Biochemist: The target is the Exosporium leader peptide from Bacillaceae.

Target sequence: MVTVKSFSFNEAAIGSFSLPLTLPAGQEFFLTSIIASNIAPGDQLKFDGTIGWSVNAVLPGLAELIIRIRRGSSTGPVVFETSDNLFLSVNLGGSLLGNITTSVNHAEIAQVGTPTSETYFLTARFQNLLNIGTTSIVGPVHFSGTVYGP

Starting binder: NNVREFLRSGRASERTRRQLAEMIIDTMAFFGVLTREELEAMTLYELVDLYMESGPYLAEKMAEARRQ

Here is the predicted structure of the unmutated complex.
């Protein structure tokens, strides 16, 4: 049986002052962070995130969002990376606007030598793989971290 | 070229490759860049290169079509 030692989260809801964010492709951006507290050697860490994003394209194409969890700073070591894709295909007379919500899940065993707290950073980078258009984080953006002990 | 890196990576599944080829062929055939038969004879990399080269022309055609 495991016990919850620490839980923290941050979010930006749809319609909040911080969203939407129109971001140029190719550049990694900090979205939010959480503090994982009371981490002891061998504890389990669980991270969960939700990112709503959209593409407005001029041609049928393919966009990619690359999502990372980094430790310590927004440029610190990557502890988890994943991606999601959005196809925008031709619909004669239709819209070239896509909207998707991407979920991320990651678990790891804490690799600390002594009990500590760590800040984990959620980042995203758009890759406009094929096409010209706008890419935006439209929300929700939610990121949580949980520390489990014995 | 982000597309070429994506296609060489493990992130580009066979389904994704086929969908990409079909999307490009449909768009270019619709606007008359080449015939469907000519496009279907091309490799995926050739299709991507041609689609990117045709981008400005296709973007204008798409904008015209959407206004009608």
């Amino acid at each position: 049986m495991v016990t919850v030692k620490s839980f923290s989260f941050n979010e930006a809801a749809i319609g909040s002052f911080s969203l939407p964010l129109t971001l140029p492709a190719g550049q990694e951006f900090f979205l939010t962070s959480i503090i994982a507290s009371n981490i002891a050697p061998g504890d389990q860490l669980k991270f969960d995130g939700t990112i709503g994003w959209s593409v407005n394209a001029v041609l049928p194409g393919l966009a990619e969002l690359i999502i990372r969890i980094r430790r310590g700073s927004s440029t610190g070591p990557v502890v988890f990376e994943t991606s999601d894709n959005l196809f925008l295909s031709v619909n004669l007379g239709g819209s070239l606007l896509g909207n998707i919500t991407t979920s991320v899940n990651h678990a790891e065993i804490a690799q600390v030598g002594t009990p500590t707290s760590e800040t984990y950073f959620l980042t995203a980078r758009f890759q406009n793989l094929l096409n010209i258009g706008t890419t935006s984080i439209v929300g929700p953006v939610h990121f949580s971290g949980t520390v489990y002990g014995p | 070229n982000n597309v070429r890196e994506f296609l060489r990576s493990g992130r580009a599944s066979e389904r994704t490759r086929r969908q990409l080829a079909e999307m490009i062929i449909d768009t270019m055939a619709f606007f008359g860049v080449l015939t469907r038969e000519e496009l279907e004879a091309m490799t995926l990399y050739e299709l991507v290169d041609l689609y990117m080269e045709s981008g400005p022309y296709l973007a204008e055609k798409m904008a015209e079509a959407r206004r009608q």

Structural biologist: Structures and outcomes here are all computed, with each effect judged from a predicted interface and nothing measured in a lab.

Biochemist: Round one pairs F6L with M23K. The binder's F6 lies against target L62, E64 and L129, and its M23 against target P60, G61 and F87. What happens?

Structural biologist: The variant is a much poorer predicted binder, with no reliable placement on the target. Shrinking the ring, putting a charge on a nonpolar patch, or both could be responsible.

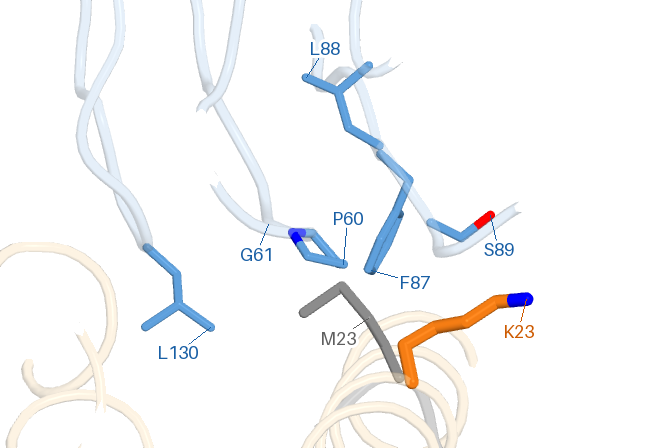
M23K overlaid on the earlier pose near target P60, G61 and F87, with the old side chain gray, the new one orange and target residues blue. Each close-up shows one of several predicted models, with close polar atoms joined by dashes; the description keeps to bonds found in a majority of the models.

Biochemist: And F6H with R11Y? The binder's R11 forms a salt bridge with target E64.

Structural biologist: That is a poorer predicted binder, and its position is uncertain. Tyrosine cannot form the salt bridge, and histidine may be too polar for the target's leucines.

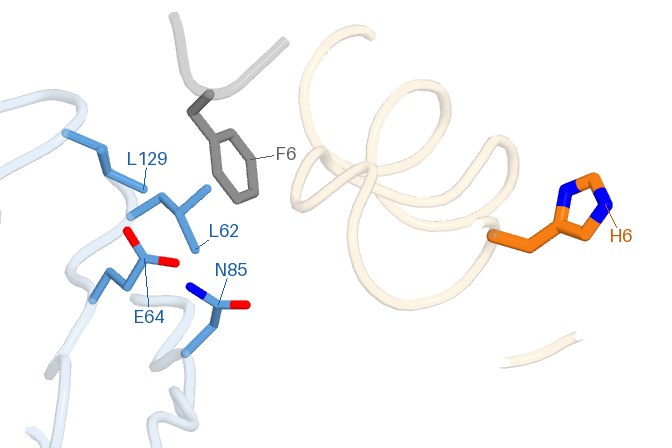
F6H overlaid on the earlier pose near target L62, E64 and L129.

Biochemist: What about R11L with M62Q? The binder's M62 touches target L59 and L96.

Structural biologist: Again we get a poorer predicted binder that docks unreliably. Losing the charge opposite E64 may hurt, as may an amide beside leucines.

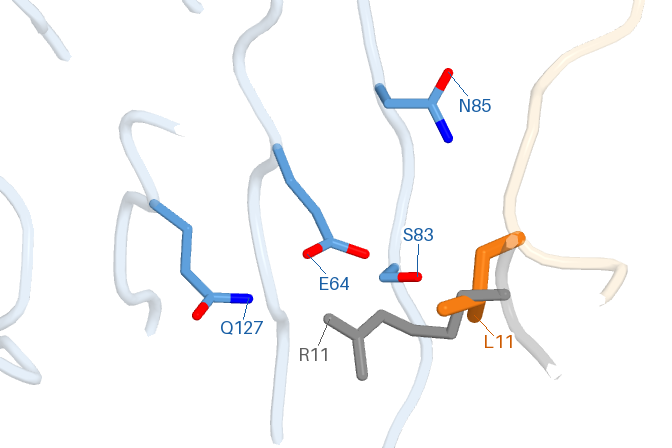
R11L near target E64.

Biochemist: Next come R11H and Y51W. The binder's Y51 hydrogen-bonds to the backbone of target P60 and rests on target L130.

Structural biologist: This pair makes a much poorer predicted binder, without a dependable pose. Tryptophan lacks tyrosine's hydroxyl, and histidine is short and mostly neutral, so both polar links may suffer.

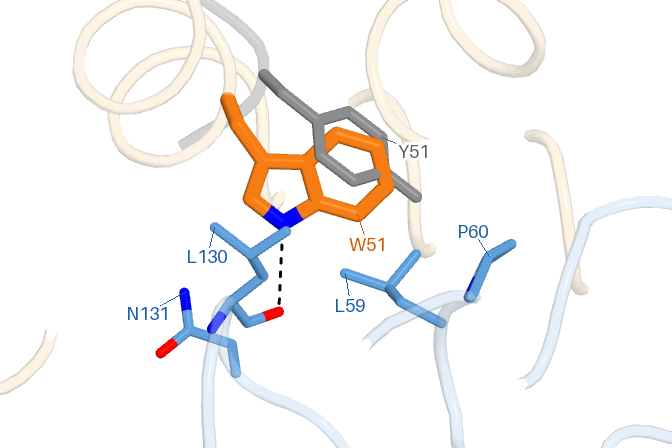
Y51W near target P60 and L130.

Biochemist: Suppose R11L joins M23D, changing the contacts with target E64 and the P60 patch?

Structural biologist: It is a poorer predicted binder than the start. No trustworthy complex emerges, though aspartate would plausibly be costly to shield from water there.

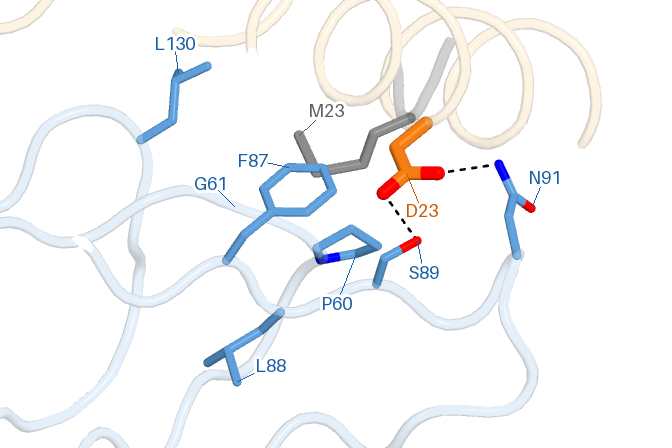
M23D near target P60, G61 and F87.

Biochemist: How do M28L and A59V fare? The binder's M28 has no consistent target contact, and its A59 just grazes target L59.

Structural biologist: They give a much better predicted binder, which becomes the working design. Valine now sits against target L59, probably adding hydrophobic contact. L28 still makes no lasting contact, but it could affect the binder's fold, so the credit can't be assigned.

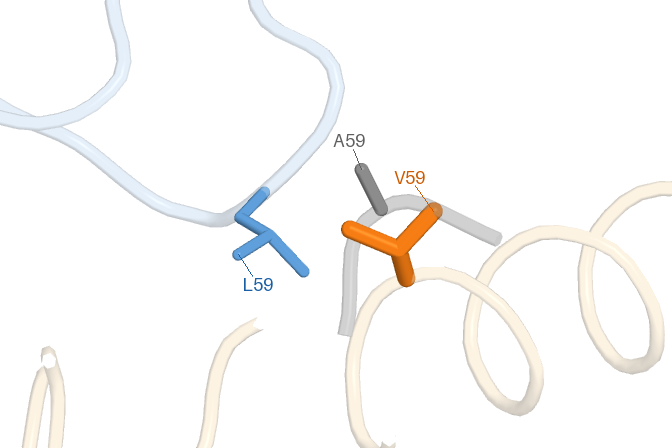
A59V beside target L59.

Biochemist: On that background, what of F6Q and Y51H? F6 keeps its partners, and Y51 now also hydrogen-bonds to target N131.

Structural biologist: The result is a much poorer predicted binder with no clear docking position. Both replacements are more polar, which probably suits the target's leucines badly.

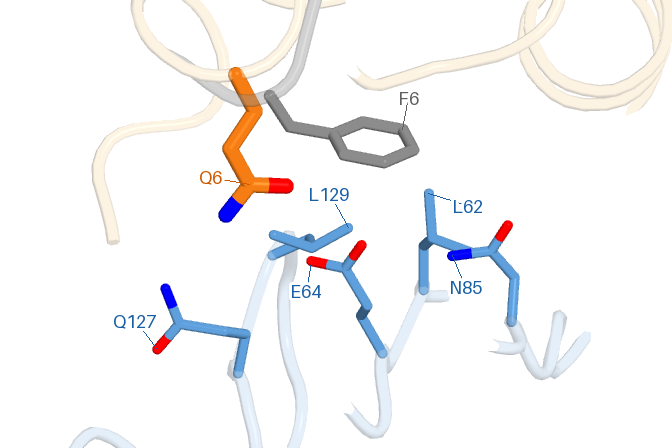
F6Q overlaid on the earlier pose near target L62, E64 and L129.

Biochemist: And F6L with M23R, at the residues covering target L129 and F87?

Structural biologist: This too is a much poorer predicted binder, and it cannot be placed with confidence. Arginine may be as unwelcome as lysine, although both come with F6L, which could explain both losses.

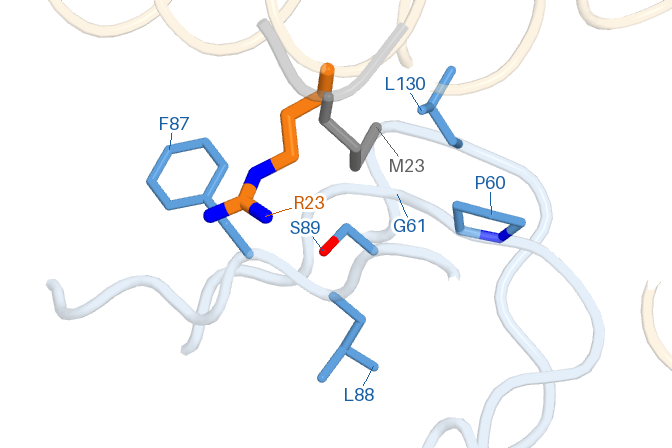
M23R near target P60, G61 and F87.

Biochemist: Now V3I and Q19R. The binder's V3 shares a backbone hydrogen bond with target L129, and its Q19 leans on target F87.

Structural biologist: Together they make a better predicted binder and join the working design. I3 nestles against L129, while R19 stays on F87. The extra carbon may improve packing, and arginine can interact well with an aromatic ring; either could matter.

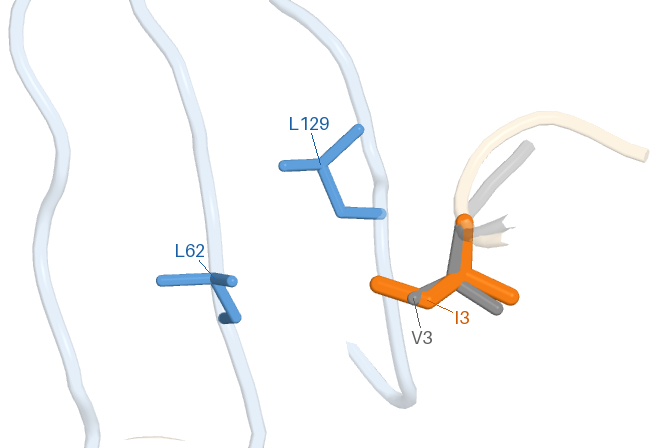
V3I near target L62 and L129.

Biochemist: What if F6H and Y51W are combined? F6 now reaches target N85 too, and Y51 still holds target P60 and L130.

Structural biologist: That yields a much poorer predicted binder, lacking a credible pose. Both remain aromatic, so a ring alone is apparently insufficient in at least one position.

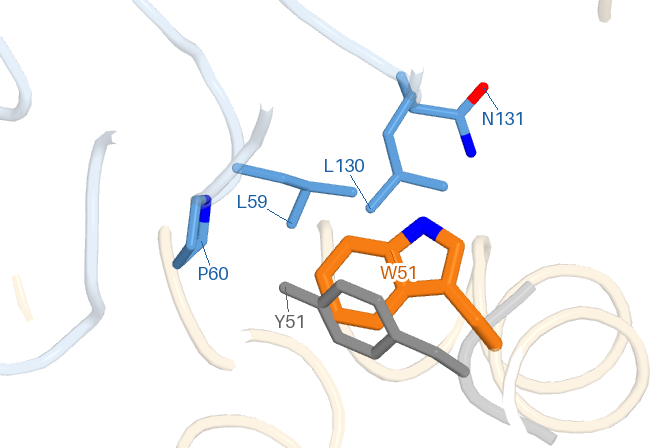
Y51W near target L59, P60 and L130.

Biochemist: Then M23Q with L58E? M23 now also touches target S89, and the binder's L58 meets target L59.

Structural biologist: A much poorer predicted binder results, with its placement unresolved. Both mutations put polar groups on hydrophobic surface, a likely cost.

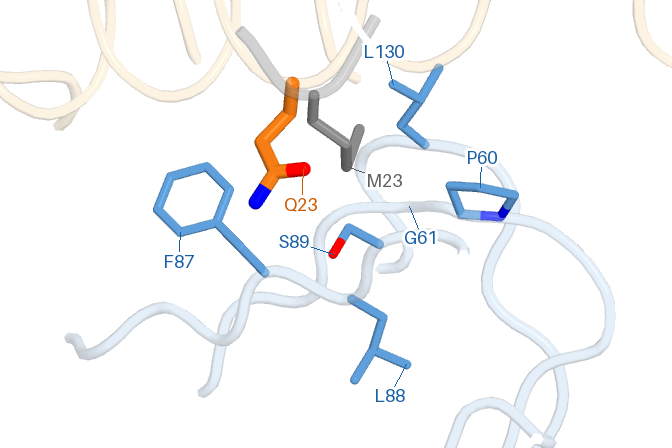
M23Q near target P60, F87 and S89.

Biochemist: And M23Q with R11K, at the salt bridge to target E64?

Structural biologist: It is also a much poorer predicted binder than the working design. K11 has no stable target contact despite its charge, suggesting that arginine's reach matters. Q23 keeps F87 and hydrogen-bonds to S89, but leaves P60 and G61. The binder's F31 also loses target L92, and new contacts from I3 don't compensate.

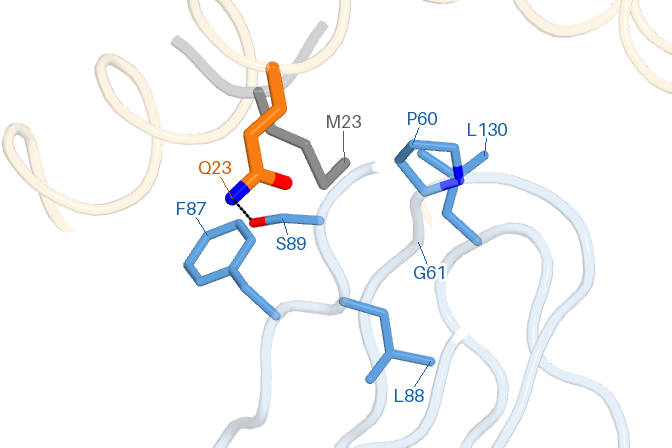
M23Q near target G61, F87 and S89.

Biochemist: How about S13R and M52E? The binder's S13 has no regular target partner, while its M52 lies on target L130.

Structural biologist: This is about as good a predicted binder, and the working design stands. R13 finds no partner, E52 only brushes L130, and F31 slips off target L92. Those two contacts seem dispensable here.

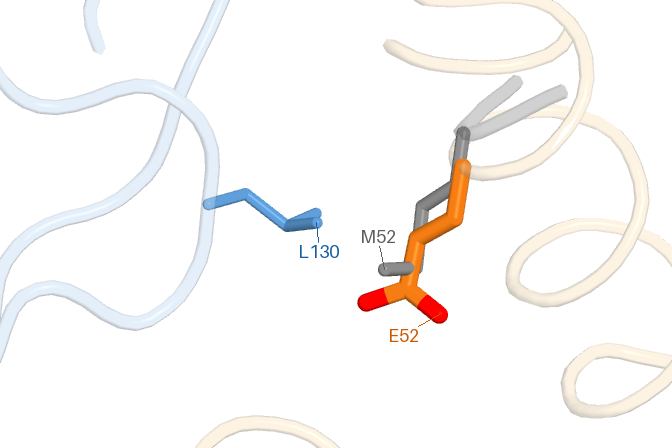
M52E beside target L130.

Biochemist: What do T16I and F30L do? The binder's T16 contacts target F87, and its F30 contacts target L92.

Structural biologist: The pair produces a better predicted binder, and both are carried forward. I16 stays on F87, and L30 touches target V90 as well as L92. I3 gains a backbone hydrogen bond with target L129, and Y51 settles against target P60. Replacing a hydroxyl with hydrocarbon may suit F87, and leucine may fit its site better than the ring.

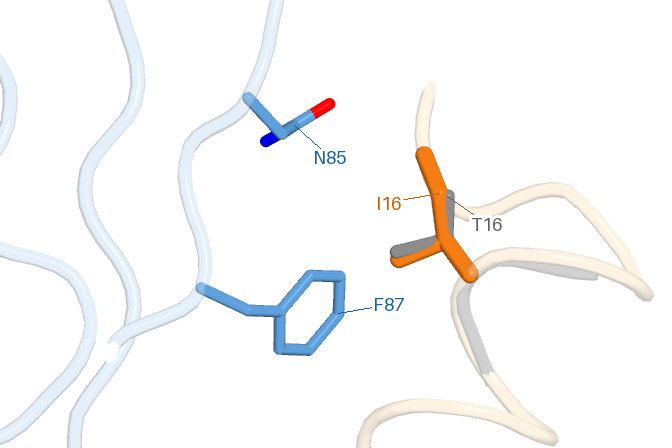
T16I near target N85 and F87.

Biochemist: And G55H with M62Y? The binder's G55 skims target L59, and its M62 now only skims target V58, L59, P60 and N91.

Structural biologist: It is neither a better nor a poorer predicted binder, so neither mutation is kept. H55 meets L59, while Y62 spreads over target L59, P60, V90, L92 and L96 and hydrogen-bonds to the N91 backbone. The binder's R66 gains L92, but L30, F31 and Y51 each lose some packing, perhaps cancelling the gains.

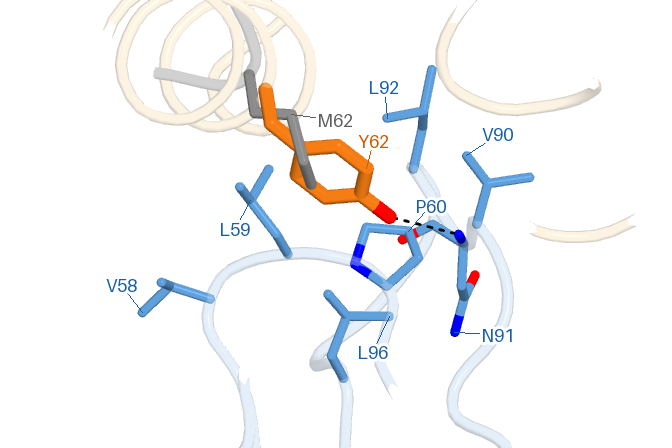
M62Y among target L59, P60, V90, N91, L92 and L96.

Biochemist: What about I3V and R19L, where the binder meets target L129 and F87?

Structural biologist: That makes a much poorer predicted binder. V3 touches target L129 and L130 but lacks the backbone hydrogen bond, and L19 remains on F87. The binder's N2 loses target N128 and L129, and Y51 packs less with P60, although F6 and L20 gain contacts. The N-terminal anchoring may be weakened, or F87 may prefer arginine.

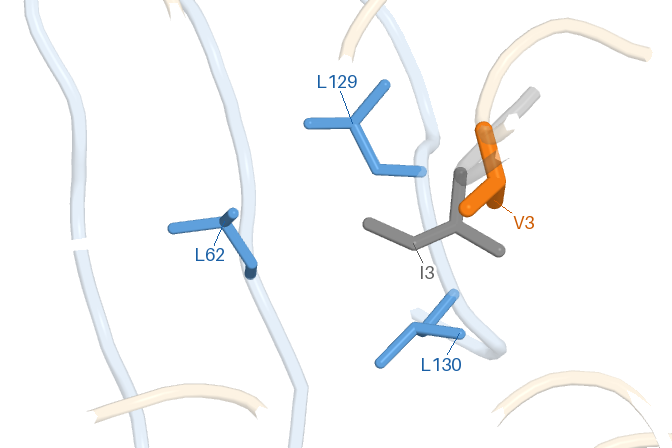
I3V near target L62, L129 and L130.

Biochemist: Which design comes out best?

Structural biologist: The one carrying V3I, T16I, Q19R, M28L, F30L and A59V. It is a much better predicted binder than the start, with a confidently modelled interface.

Its sequence: NNIREFLRSGRASERIRRRLAEMIIDTLALFGVLTREELEAMTLYELVDLYMESGPYLVEKMAEARRQ

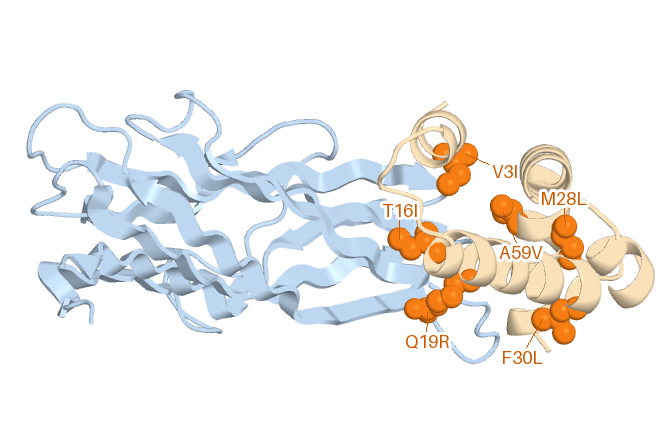
The final complex, with the target pale blue, the binder pale orange and side chains that differ from the start as orange spheres.

Biochemist: So what does this target want?

Structural biologist: The predictions favor hydrophobic coverage held by a few polar links, though paired mutations leave individual contributions uncertain. On the binder, that means I3 and aromatic F6 against target L129, with N2 bonding to the target's N128 backbone. Nonpolar I16 and L20 join R19 around target F87, and M23 covers target P60 and G61. Aliphatic L58 and V59 meet target L59, and L30 meets target V90 and L92. Arginine at binder position 11 pairs with target E64, and tyrosine at 51 bonds to the target's P60 backbone.

The predictions argue against replacing binder F6, R11 or Y51, even with similar residues, and against polar or charged side chains at 23 and probably 58. Binder positions 13 and 52 look tolerant, and extra bulk at 55 and 62 brings no net predicted gain.